Client: Which surface of the target does the binder cover?

Consultant: Two helices and their connecting loop, on a type III secretion protein from Pseudomonas. All structures and outcomes here are computed predictions, untested by experiment.

Client: The target's sequence is MEDELEADPQRLALEQAIQVLRPLRQHRQASAERQQRQMQQTLASSRERLAETRERLGSERQAQLARREALAQQHVDRCLSLDEVELWHNQERAMLDRLAHMRQDIHRQGLAIEQQQHQLQVMQAQAKAAQRAVEKLSCLAEAINDEN

The starting minibinder's is SEIEKFKEAFSYFKGQPFSLKNLKKLKRAIKKLSKFILKQESEGNLDALSQAFELYEKFFKLLFKWSKEYKKEKKS

Computed backbone of the complex, before any changes:
């Protein structure tokens, strides 16, 4: 009884604070690590989509090369109506617009990936800080036990 | 340099009278410019692409004008 009452009250309060704080910090660490992993998956999916869009742009360029040759064969050595001239012009312009829209989409996807990369760096720092906060409690707990 | 050749070609056509020979030459120039535009697009030369597209619109405006003149001559 006297030995129990001789225990340092400050030490007992600190041990109780560690017991309360440890699960809170462990929860924050687990949450930060989950968010980091989810962002890594999102980034991987975004990179895959960008690669697919770039492949589609390459295929469209090849299709347009073939289509432009066909249009030239239809029009250069033949007499054309005014409607045929307008159609040829509109077909050529539509092909250019499709490529421009695909380039814009690739640019927008690239910007989104840059934002995800920056956010991932922030989440990595948060997870590391949360891990260090748990480690500080473990070090403190060990220091308290070693004094006895 | 290649875009300047197309600009010179347009100035040449603009100064020429309508003729069936010149109409055919204009259509061939449009074909060549169309291929040049696709090349600039694929290489990412956006400044050259923009200039070539503006010139392309001028070529088609002239093609439309000469096509109207051809129909006028056939009608008369």
């Amino acid at each position: 009884m006297e030995d129990e009452l001789e225990a340092d009250p400050q030490r007992l309060a600190l041990e109780q604070a560690i017991q309360v704080l440890r699960p809170l910090r462990q929860h924050r660490q687990a949450s930060a690590e989950r968010q980091q992993r989810q962002m890594q998956q999102t980034l991987a999916s975004s990179r895959e989509r960008l690669a697919e869009t770039r492949e589609r742009l390459g295929s469209e360029r090849q299709a347009q090369l073939a289509r432009r040759e066909a249009l030239a064969q239809q029009h250069v050595d033949r007499c054309l109506s005014l409607d045929e001239v307008e159609l040829w012009h509109n077909q050529e312009r539509a092909m250019l617009d499709r490529l421009a829209h695909m380039r814009q989409d690739i640019h927008r996807q690239g910007l989104a990936i840059e934002q995800q990369q920056h956010q991932l760096q922030v989440m990595q720092a948060q997870a590391k800080a949360a891990q260090r906060a748990v480690e500080k409690l473990s070090c403190l707990a060990e220091a308290i036990n070693d004094e006895n | 340099s290649e875009i300047e050749k197309f600009k010179e070609a347009f100035s040449y056509f603009k100064g020429q009278p309508f003729s069936l020979k010149n109409l055919k030459k204009l259509k061939r120039a449009i074909k060549k410019l169309s291929k040049f535009i696709l090349k600039q697009e694929s290489e990412g030369n956006l400044d050259a692409l923009s200039q070539a597209f503006e010139l392309y619109e001028k070529f088609f405006k002239l093609l439309f004008k000469w096509s109207k003149e051809y129909k006028k001559e056939k009608k008369s």

Consultant: That is our first reference, the best design so far, against which each mutant is made and judged. Replacements are always in the binder, and the partners they touch are in the target.

Client: Lys27 hydrogen-bonds to the backbone of the target's His75 and Arg78 and rests on Val76 and Trp88, while Glu57 hydrogen-bonds to His89. Do lysine 27 to phenylalanine and glutamate 57 to arginine make a weaker binder?

Consultant: Yes, predicted weaker, with no reliable docking. Phenylalanine cannot make those hydrogen bonds and arginine reverses a charge, so either could be responsible.

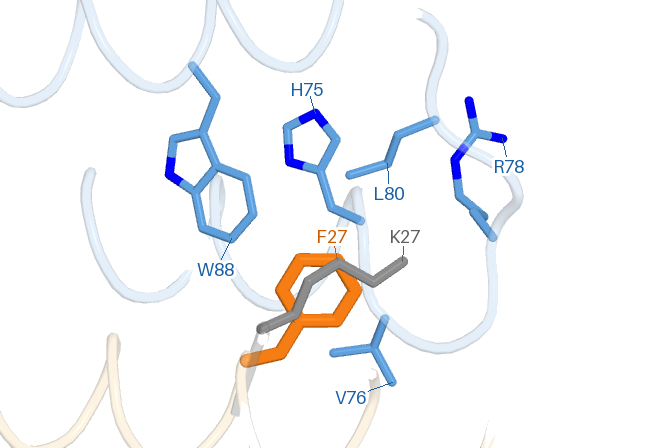
Lysine 27 to phenylalanine near the target's His75, Val76, Arg78 and Trp88, with the old side chain gray, the new orange and target residues blue. These views use one predicted model apiece and draw its polar contacts as dashes; only those that persist from model to model count as bonds in the text.

Client: Ile3 has no lasting target contact, and Tyr70 lies against the target's Cys79. Do isoleucine 3 to phenylalanine and tyrosine 70 to histidine help or hurt?

Consultant: They help in the prediction, and this becomes the reference. Phe3 stays off the interface, His70 only grazes Cys79, and the binder's Leu38 picks up Gln64. These contacts don't clearly explain the gain.

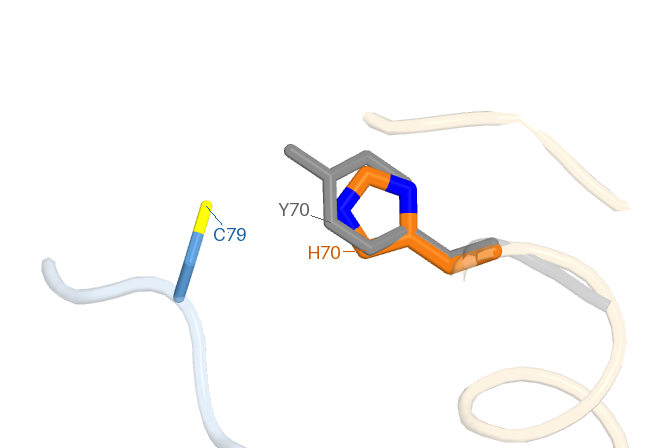
Tyrosine 70 to histidine beside the target's Cys79.

Client: Lys31 and Lys35 form salt bridges with the target's Glu69, and Lys31 also touches Ala72. Ser34 hydrogen-bonds to Arg68 and Glu92, and Leu38 meets Gln64 and Leu65. Judge lysine 31 to glutamate, serine 34 to alanine, lysine 35 to arginine and leucine 38 to lysine: does binding drop?

Consultant: Yes, predicted binding drops sharply, and the placement is uncertain. Glu31 may repel Glu69, and Lys38 brings charge to a hydrophobic contact, but neither is isolated.

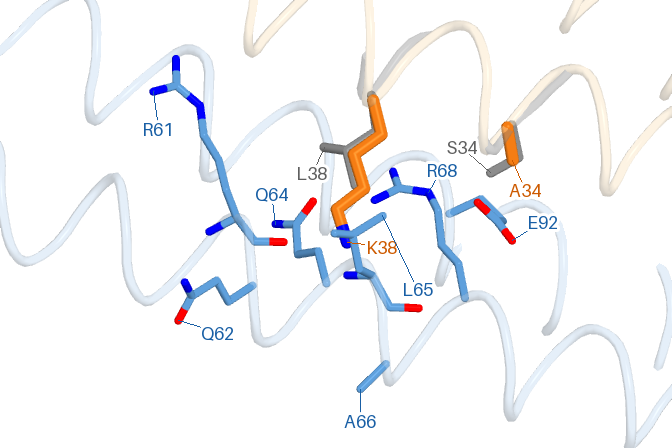
Leucine 38 to lysine and serine 34 to alanine, overlaid on the reference pose near the target's Gln64, Leu65, Arg68 and Glu92.

Client: Phe64 sits against the target's Leu82. Is the binder worse than the reference after phenylalanine 64 to asparagine?

Consultant: Yes, it is expected to bind far worse. Asn64 hardly reaches Leu82 or Val85. A small polar side chain probably covers this hydrophobic patch poorly.

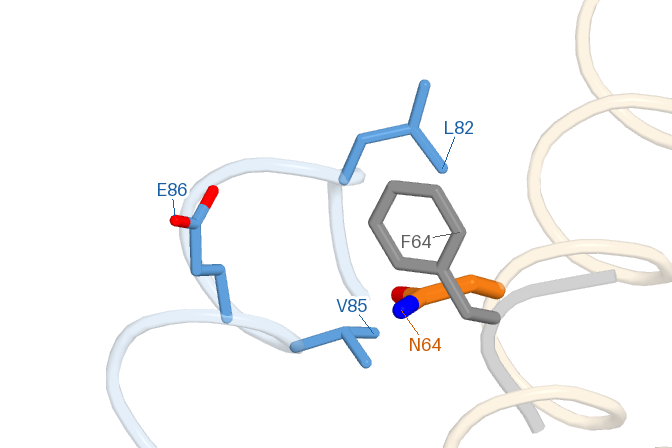
Phenylalanine 64 to asparagine by the target's Leu82, Val85 and Glu86.

Client: Lys27 grips the target's loop, Lys35 pairs with Glu69, Ile37 touches Leu96 and Lys68 touches Leu82. Do lysine 27 to isoleucine, lysine 35 to alanine, isoleucine 37 to glutamate and lysine 68 to isoleucine leave binding intact?

Consultant: No, they severely impair predicted binding, leaving no dependable pose. A charge against Leu96 is one plausible cause among the four replacements.

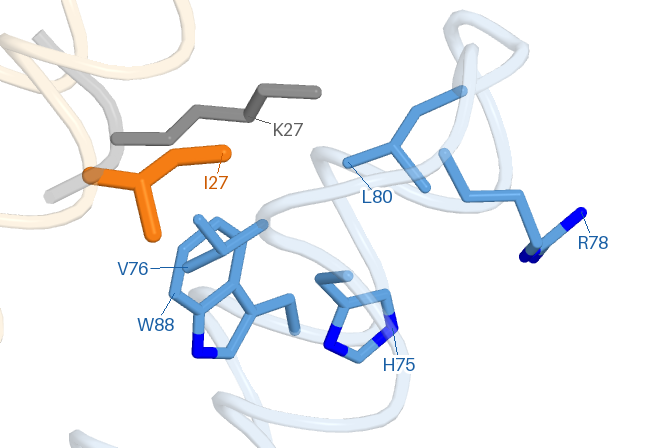
Lysine 27 to isoleucine, overlaid on the reference pose near the target's His75, Val76, Arg78 and Trp88.

Client: Glu41 bridges the target's Arg61 and Arg103 and lies on Leu99, while Ser67 skims Leu82 and Val85. Do glutamate 41 to arginine and serine 67 to glycine weaken the binder?

Consultant: Yes, greatly in the prediction, and no convincing complex emerges. Arg41 would face two like charges, though glycine could also loosen its helix.

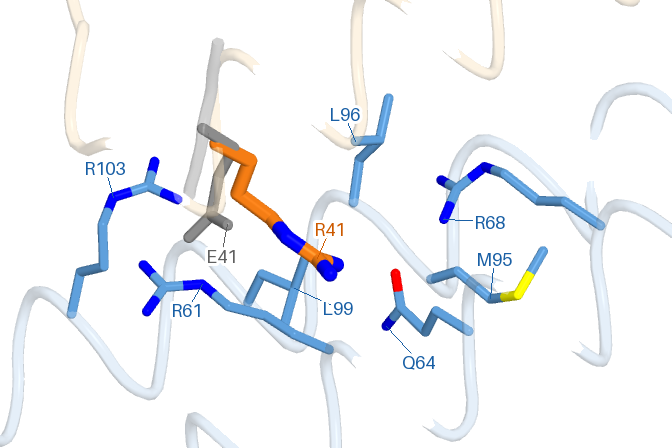
Glutamate 41 to arginine, overlaid on the reference pose near the target's Arg61, Leu99 and Arg103.

Client: Leu38 nestles against the target's Gln64 and Leu65. Does leucine 38 to isoleucine help or hurt?

Consultant: It hurts predicted binding badly. Ile38 touches Arg61, Leu65 and Arg68, and the binder's Ser34 loses its bond to Arg68, although contacts appear elsewhere. Branching next to the backbone may fit poorly here, but the contacts don't explain so large a loss.

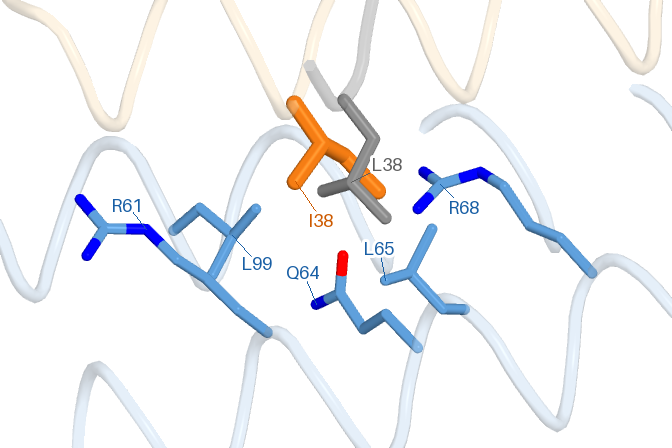
Leucine 38 to isoleucine among the target's Arg61, Gln64, Leu65 and Arg68.

Client: Lys27 bonds to the target's backbone at His75 and Arg78, and Ser42 touches Arg61. With lysine 27 to arginine and serine 42 to alanine, does binding drop?

Consultant: No, predicted binding holds steady, and the reference stays. Arg27 keeps those bonds, adds one to Val76's backbone and reaches Leu80, while Ala42 nearly loses Arg61. Arginine seems able to do lysine's job.

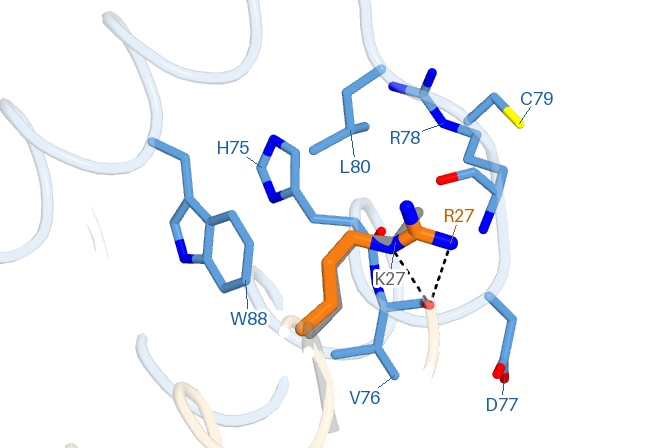
Lysine 27 to arginine along the target's His75, Val76, Arg78, Leu80 and Trp88.

Client: Ser42 meets the target's Arg61, and Phe60 lies on Trp88 and His89. Is the binder worse after serine 42 to methionine and phenylalanine 60 to valine?

Consultant: Yes, far worse as modelled, with no trustworthy placement. Valine probably cannot cover those rings as phenylalanine does, though methionine might also crowd Arg61.

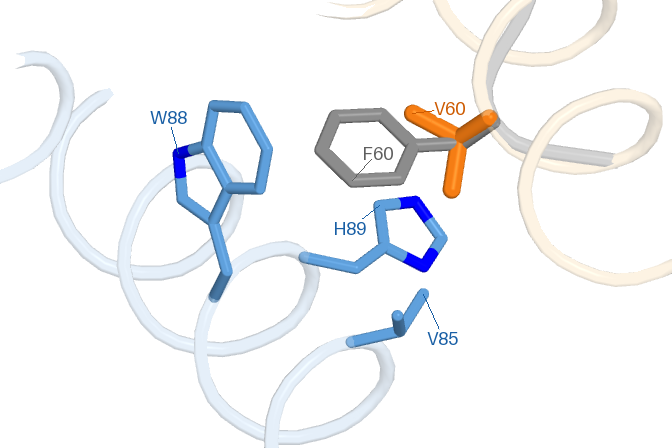
Phenylalanine 60 to valine, overlaid on the reference pose by the target's Val85, Trp88 and His89.

Client: Ile30 presses on the target's Trp88. Does isoleucine 30 to leucine leave binding intact?

Consultant: No, predicted binding suffers greatly. Leu30 only brushes Trp88. The two side chains are equal in size, so isoleucine's shape is probably what suits the ring.

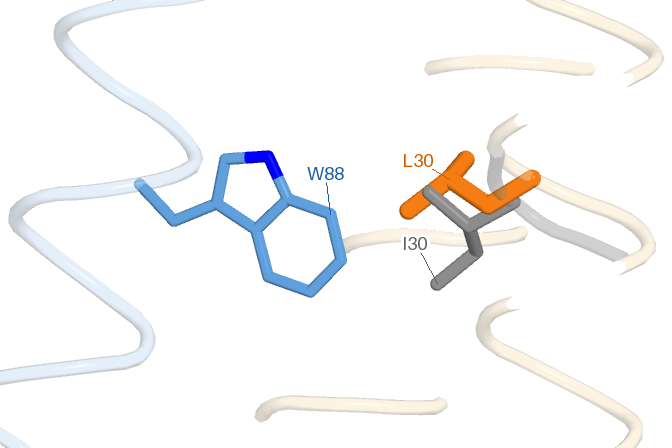
Isoleucine 30 to leucine against the target's Trp88.

Client: Arg28 touches the target's Val76, Lys35 pairs with Glu69, Tyr56 lies on Glu92, and Phe60 covers Trp88 and His89. Do arginine 28 to tyrosine, lysine 35 to isoleucine, tyrosine 56 to glutamate and phenylalanine 60 to tyrosine make a weaker binder?

Consultant: Yes, much weaker by prediction, and its position is unresolved. Glu56 may repel Glu92, but the other replacements could contribute.

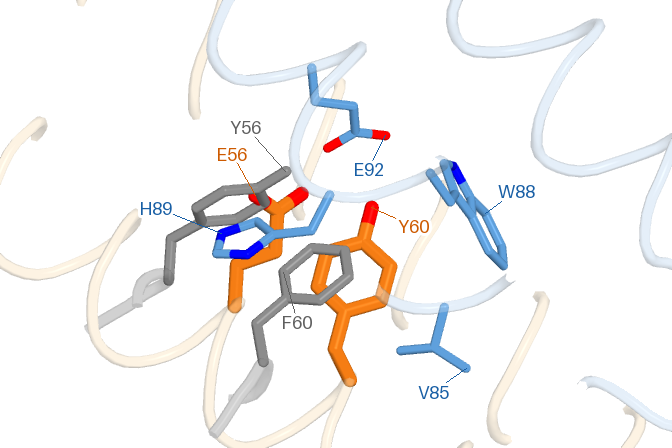
Phenylalanine 60 to tyrosine and tyrosine 56 to glutamate near the target's Trp88, His89 and Glu92.

Client: Lys27 has its backbone bonds to the target's His75 and Arg78, plus contacts with Val76 and Trp88. Does lysine 27 to threonine help or hurt?

Consultant: It helps predicted binding, giving a new reference. Thr27 keeps Val76 and Trp88 and bonds to Asp77's backbone instead. The binder's Leu20, Arg28 and Lys31 gain contacts with Cys79, Asp77 and Val76 respectively, though Lys24 loses its salt bridge to Asp77. A short hydrogen-bonding side chain may let the loop settle closer.

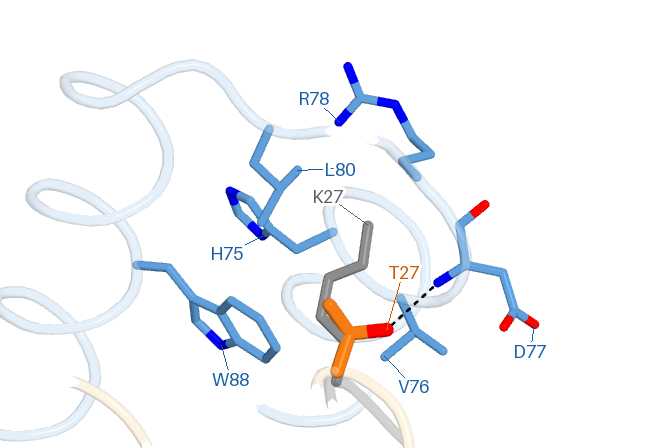
Lysine 27 to threonine beside the target's Val76, Asp77 and Trp88.

Client: Leu23 grazes the target's Arg78 and Cys79, Lys35 pairs with Glu69, Phe53 covers Arg93 and Leu96, and Lys71 grazes Leu82. Judge leucine 23 to tyrosine, lysine 35 to leucine, phenylalanine 53 to valine and lysine 71 to glutamate: does binding drop?

Consultant: No, predicted binding climbs, and all four enter the reference. Tyr23 lies along Arg78, Cys79 and Leu80 and bonds to Leu80's backbone. Val53 keeps Leu96, Glu71 settles on Leu82, and Leu35 makes only glancing contacts. Both salt bridges to Glu69 disappear. Tyrosine's added grip is a plausible reason, though it isn't tested alone.

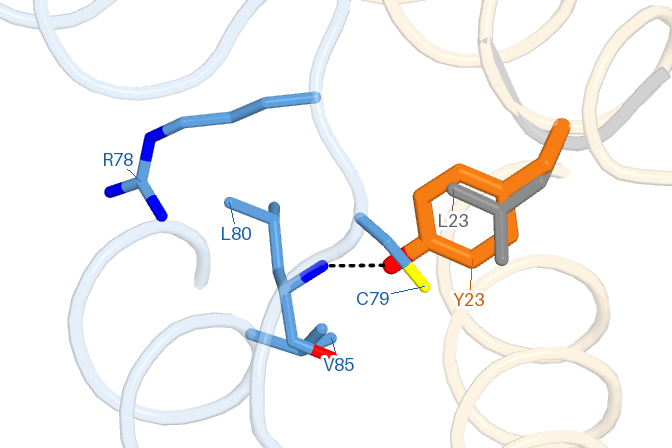
Leucine 23 to tyrosine by the target's Arg78, Cys79 and Leu80.

Client: Leu20 touches the target's Cys79, and Lys31 rests on Ala72 and Val76. Is the binder worse after leucine 20 to glutamate and lysine 31 to histidine?

Consultant: No, it is predicted to bind about the same, so neither is kept. Glu20 still touches Cys79. His31 adds a hydrogen bond to Glu69, while the binder's Ser34 loses its bonds to Arg68 and Glu92. Gains and losses may cancel.

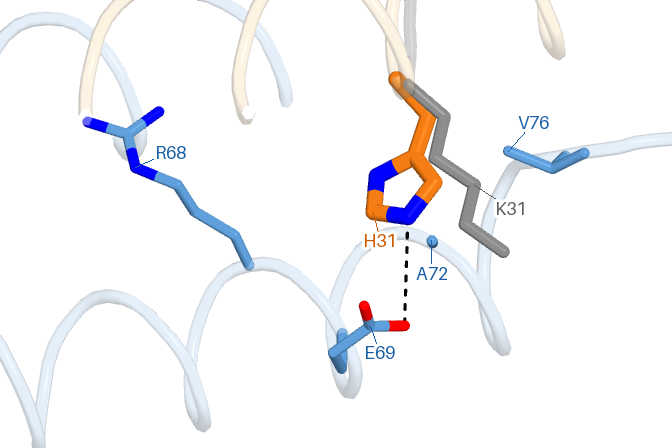
Lysine 31 to histidine near the target's Glu69, Ala72 and Val76.

Client: With Lys31 on the target's Ala72 and Val76, does lysine 31 to histidine alone leave binding intact?

Consultant: Yes, essentially untouched in the prediction, and the reference stands. His31 touches Glu69 and Ala72 without a hydrogen bond. The binder's Ser34 again loses both bonds, suggesting they are dispensable here.

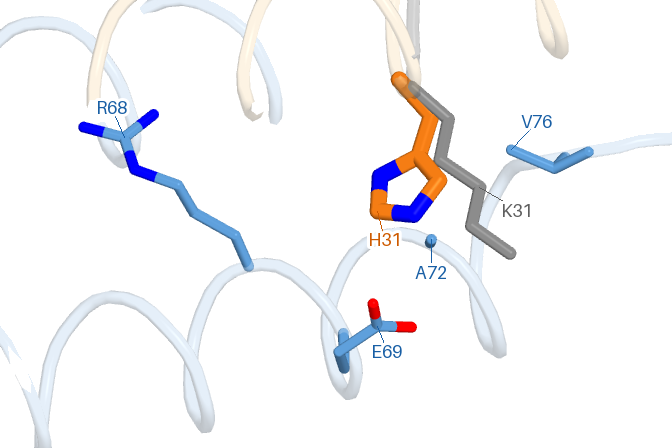
Lysine 31 to histidine alongside the target's Arg68, Glu69 and Ala72.

Client: Phe64 now covers the target's Leu82, Val85 and Glu86. Does phenylalanine 64 to tyrosine make a weaker binder?

Consultant: No, predicted binding is unchanged, and phenylalanine stays. Tyr64 retains Val85 and Glu86 but lets go of Leu82. Given the asparagine mutant, a large ring appears to be what counts.

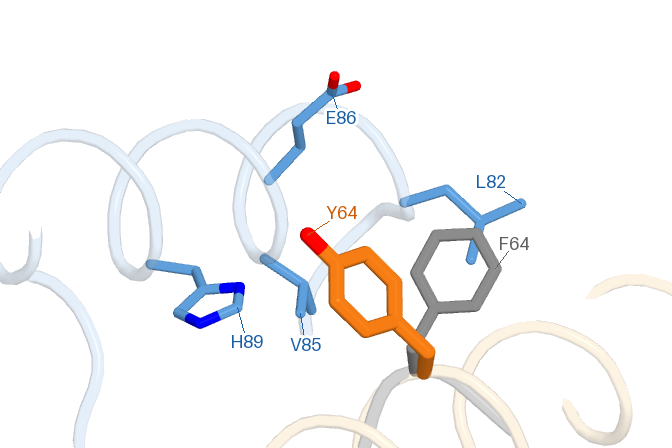
Phenylalanine 64 to tyrosine near the target's Leu82, Val85 and Glu86.

Client: His70 leans on the target's Cys79. Does histidine 70 to glutamine help or hurt?

Consultant: Neither, by prediction, so histidine remains. Gln70 makes the same contact, which apparently needs no ring.

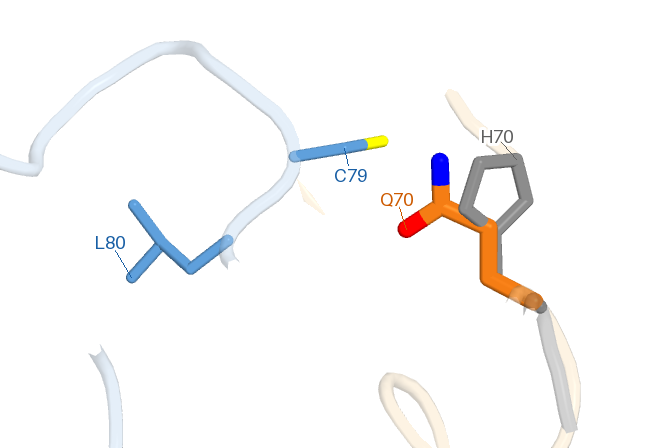
Histidine 70 to glutamine by the target's Cys79 and Leu80.

Client: Lys31 lies on the target's Ala72 and Val76, and Leu49 scarcely reaches Leu96 and Arg103. With lysine 31 to histidine and leucine 49 to tyrosine, does binding drop?

Consultant: No, modelled binding holds steady, and the reference is retained. His31 bonds to Glu69, and the binder's Ser34 loses its bonds again. Tyr49 remains at the fringe, where extra bulk seems to add little.

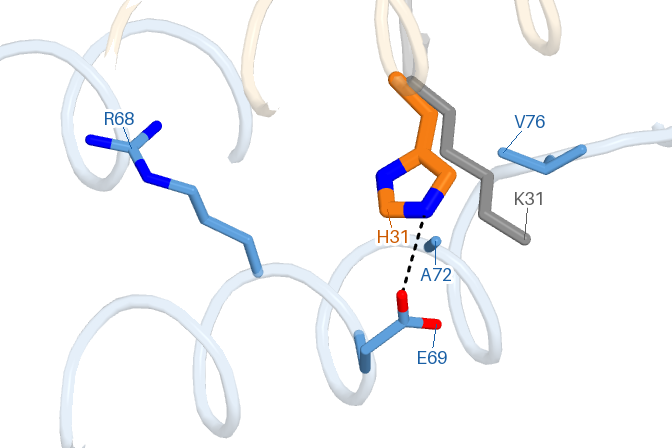
Lysine 31 to histidine facing the target's Arg68, Glu69 and Ala72.

Client: Which design is best overall?

Consultant: The current reference, predicted to bind far better than the start, with a confidently modelled interface. It carries the new residues Phe3, Tyr23, Thr27, Leu35, Val53, His70 and Glu71.

Its sequence is SEFEKFKEAFSYFKGQPFSLKNYKKLTRAIKKLSLFILKQESEGNLDALSQAVELYEKFFKLLFKWSKEHEKEKKS

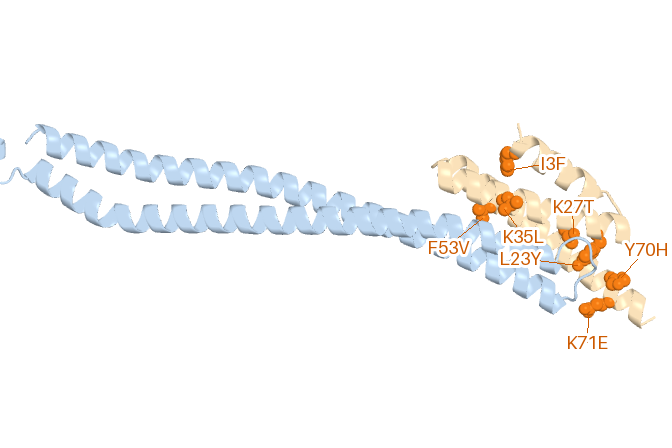
The final complex, with the target pale blue, the binder pale orange and side chains differing from the start as orange spheres.

Client: What does this target want from a binder?

Consultant: The predictions favor closely fitted hydrophobic side chains: Ile30 on the target's Trp88, Leu38 on Leu65, and an aromatic ring at binder position 64 over Val85. Single replacements support all three. Along the target's loop they favor a hydrogen-bonding side chain at binder position 27, threonine best of those tried, and probably Tyr23.

Evidence from combined replacements, which is less certain, favors keeping the binder's Phe60 on Trp88 and His89, Ile37 on Leu96, Tyr56 on Glu92, and acidic Glu41 between Arg61 and Arg103. Binder positions 20, 31, 49 and 70 tolerate some change, and salt bridges to the target's Glu69 look optional.

The predictions argue against a small polar residue at binder position 64, against swapping leucine and isoleucine at 30 or 38, and, more tentatively, against placing charges opposite like charges or on the target's hydrophobic patches.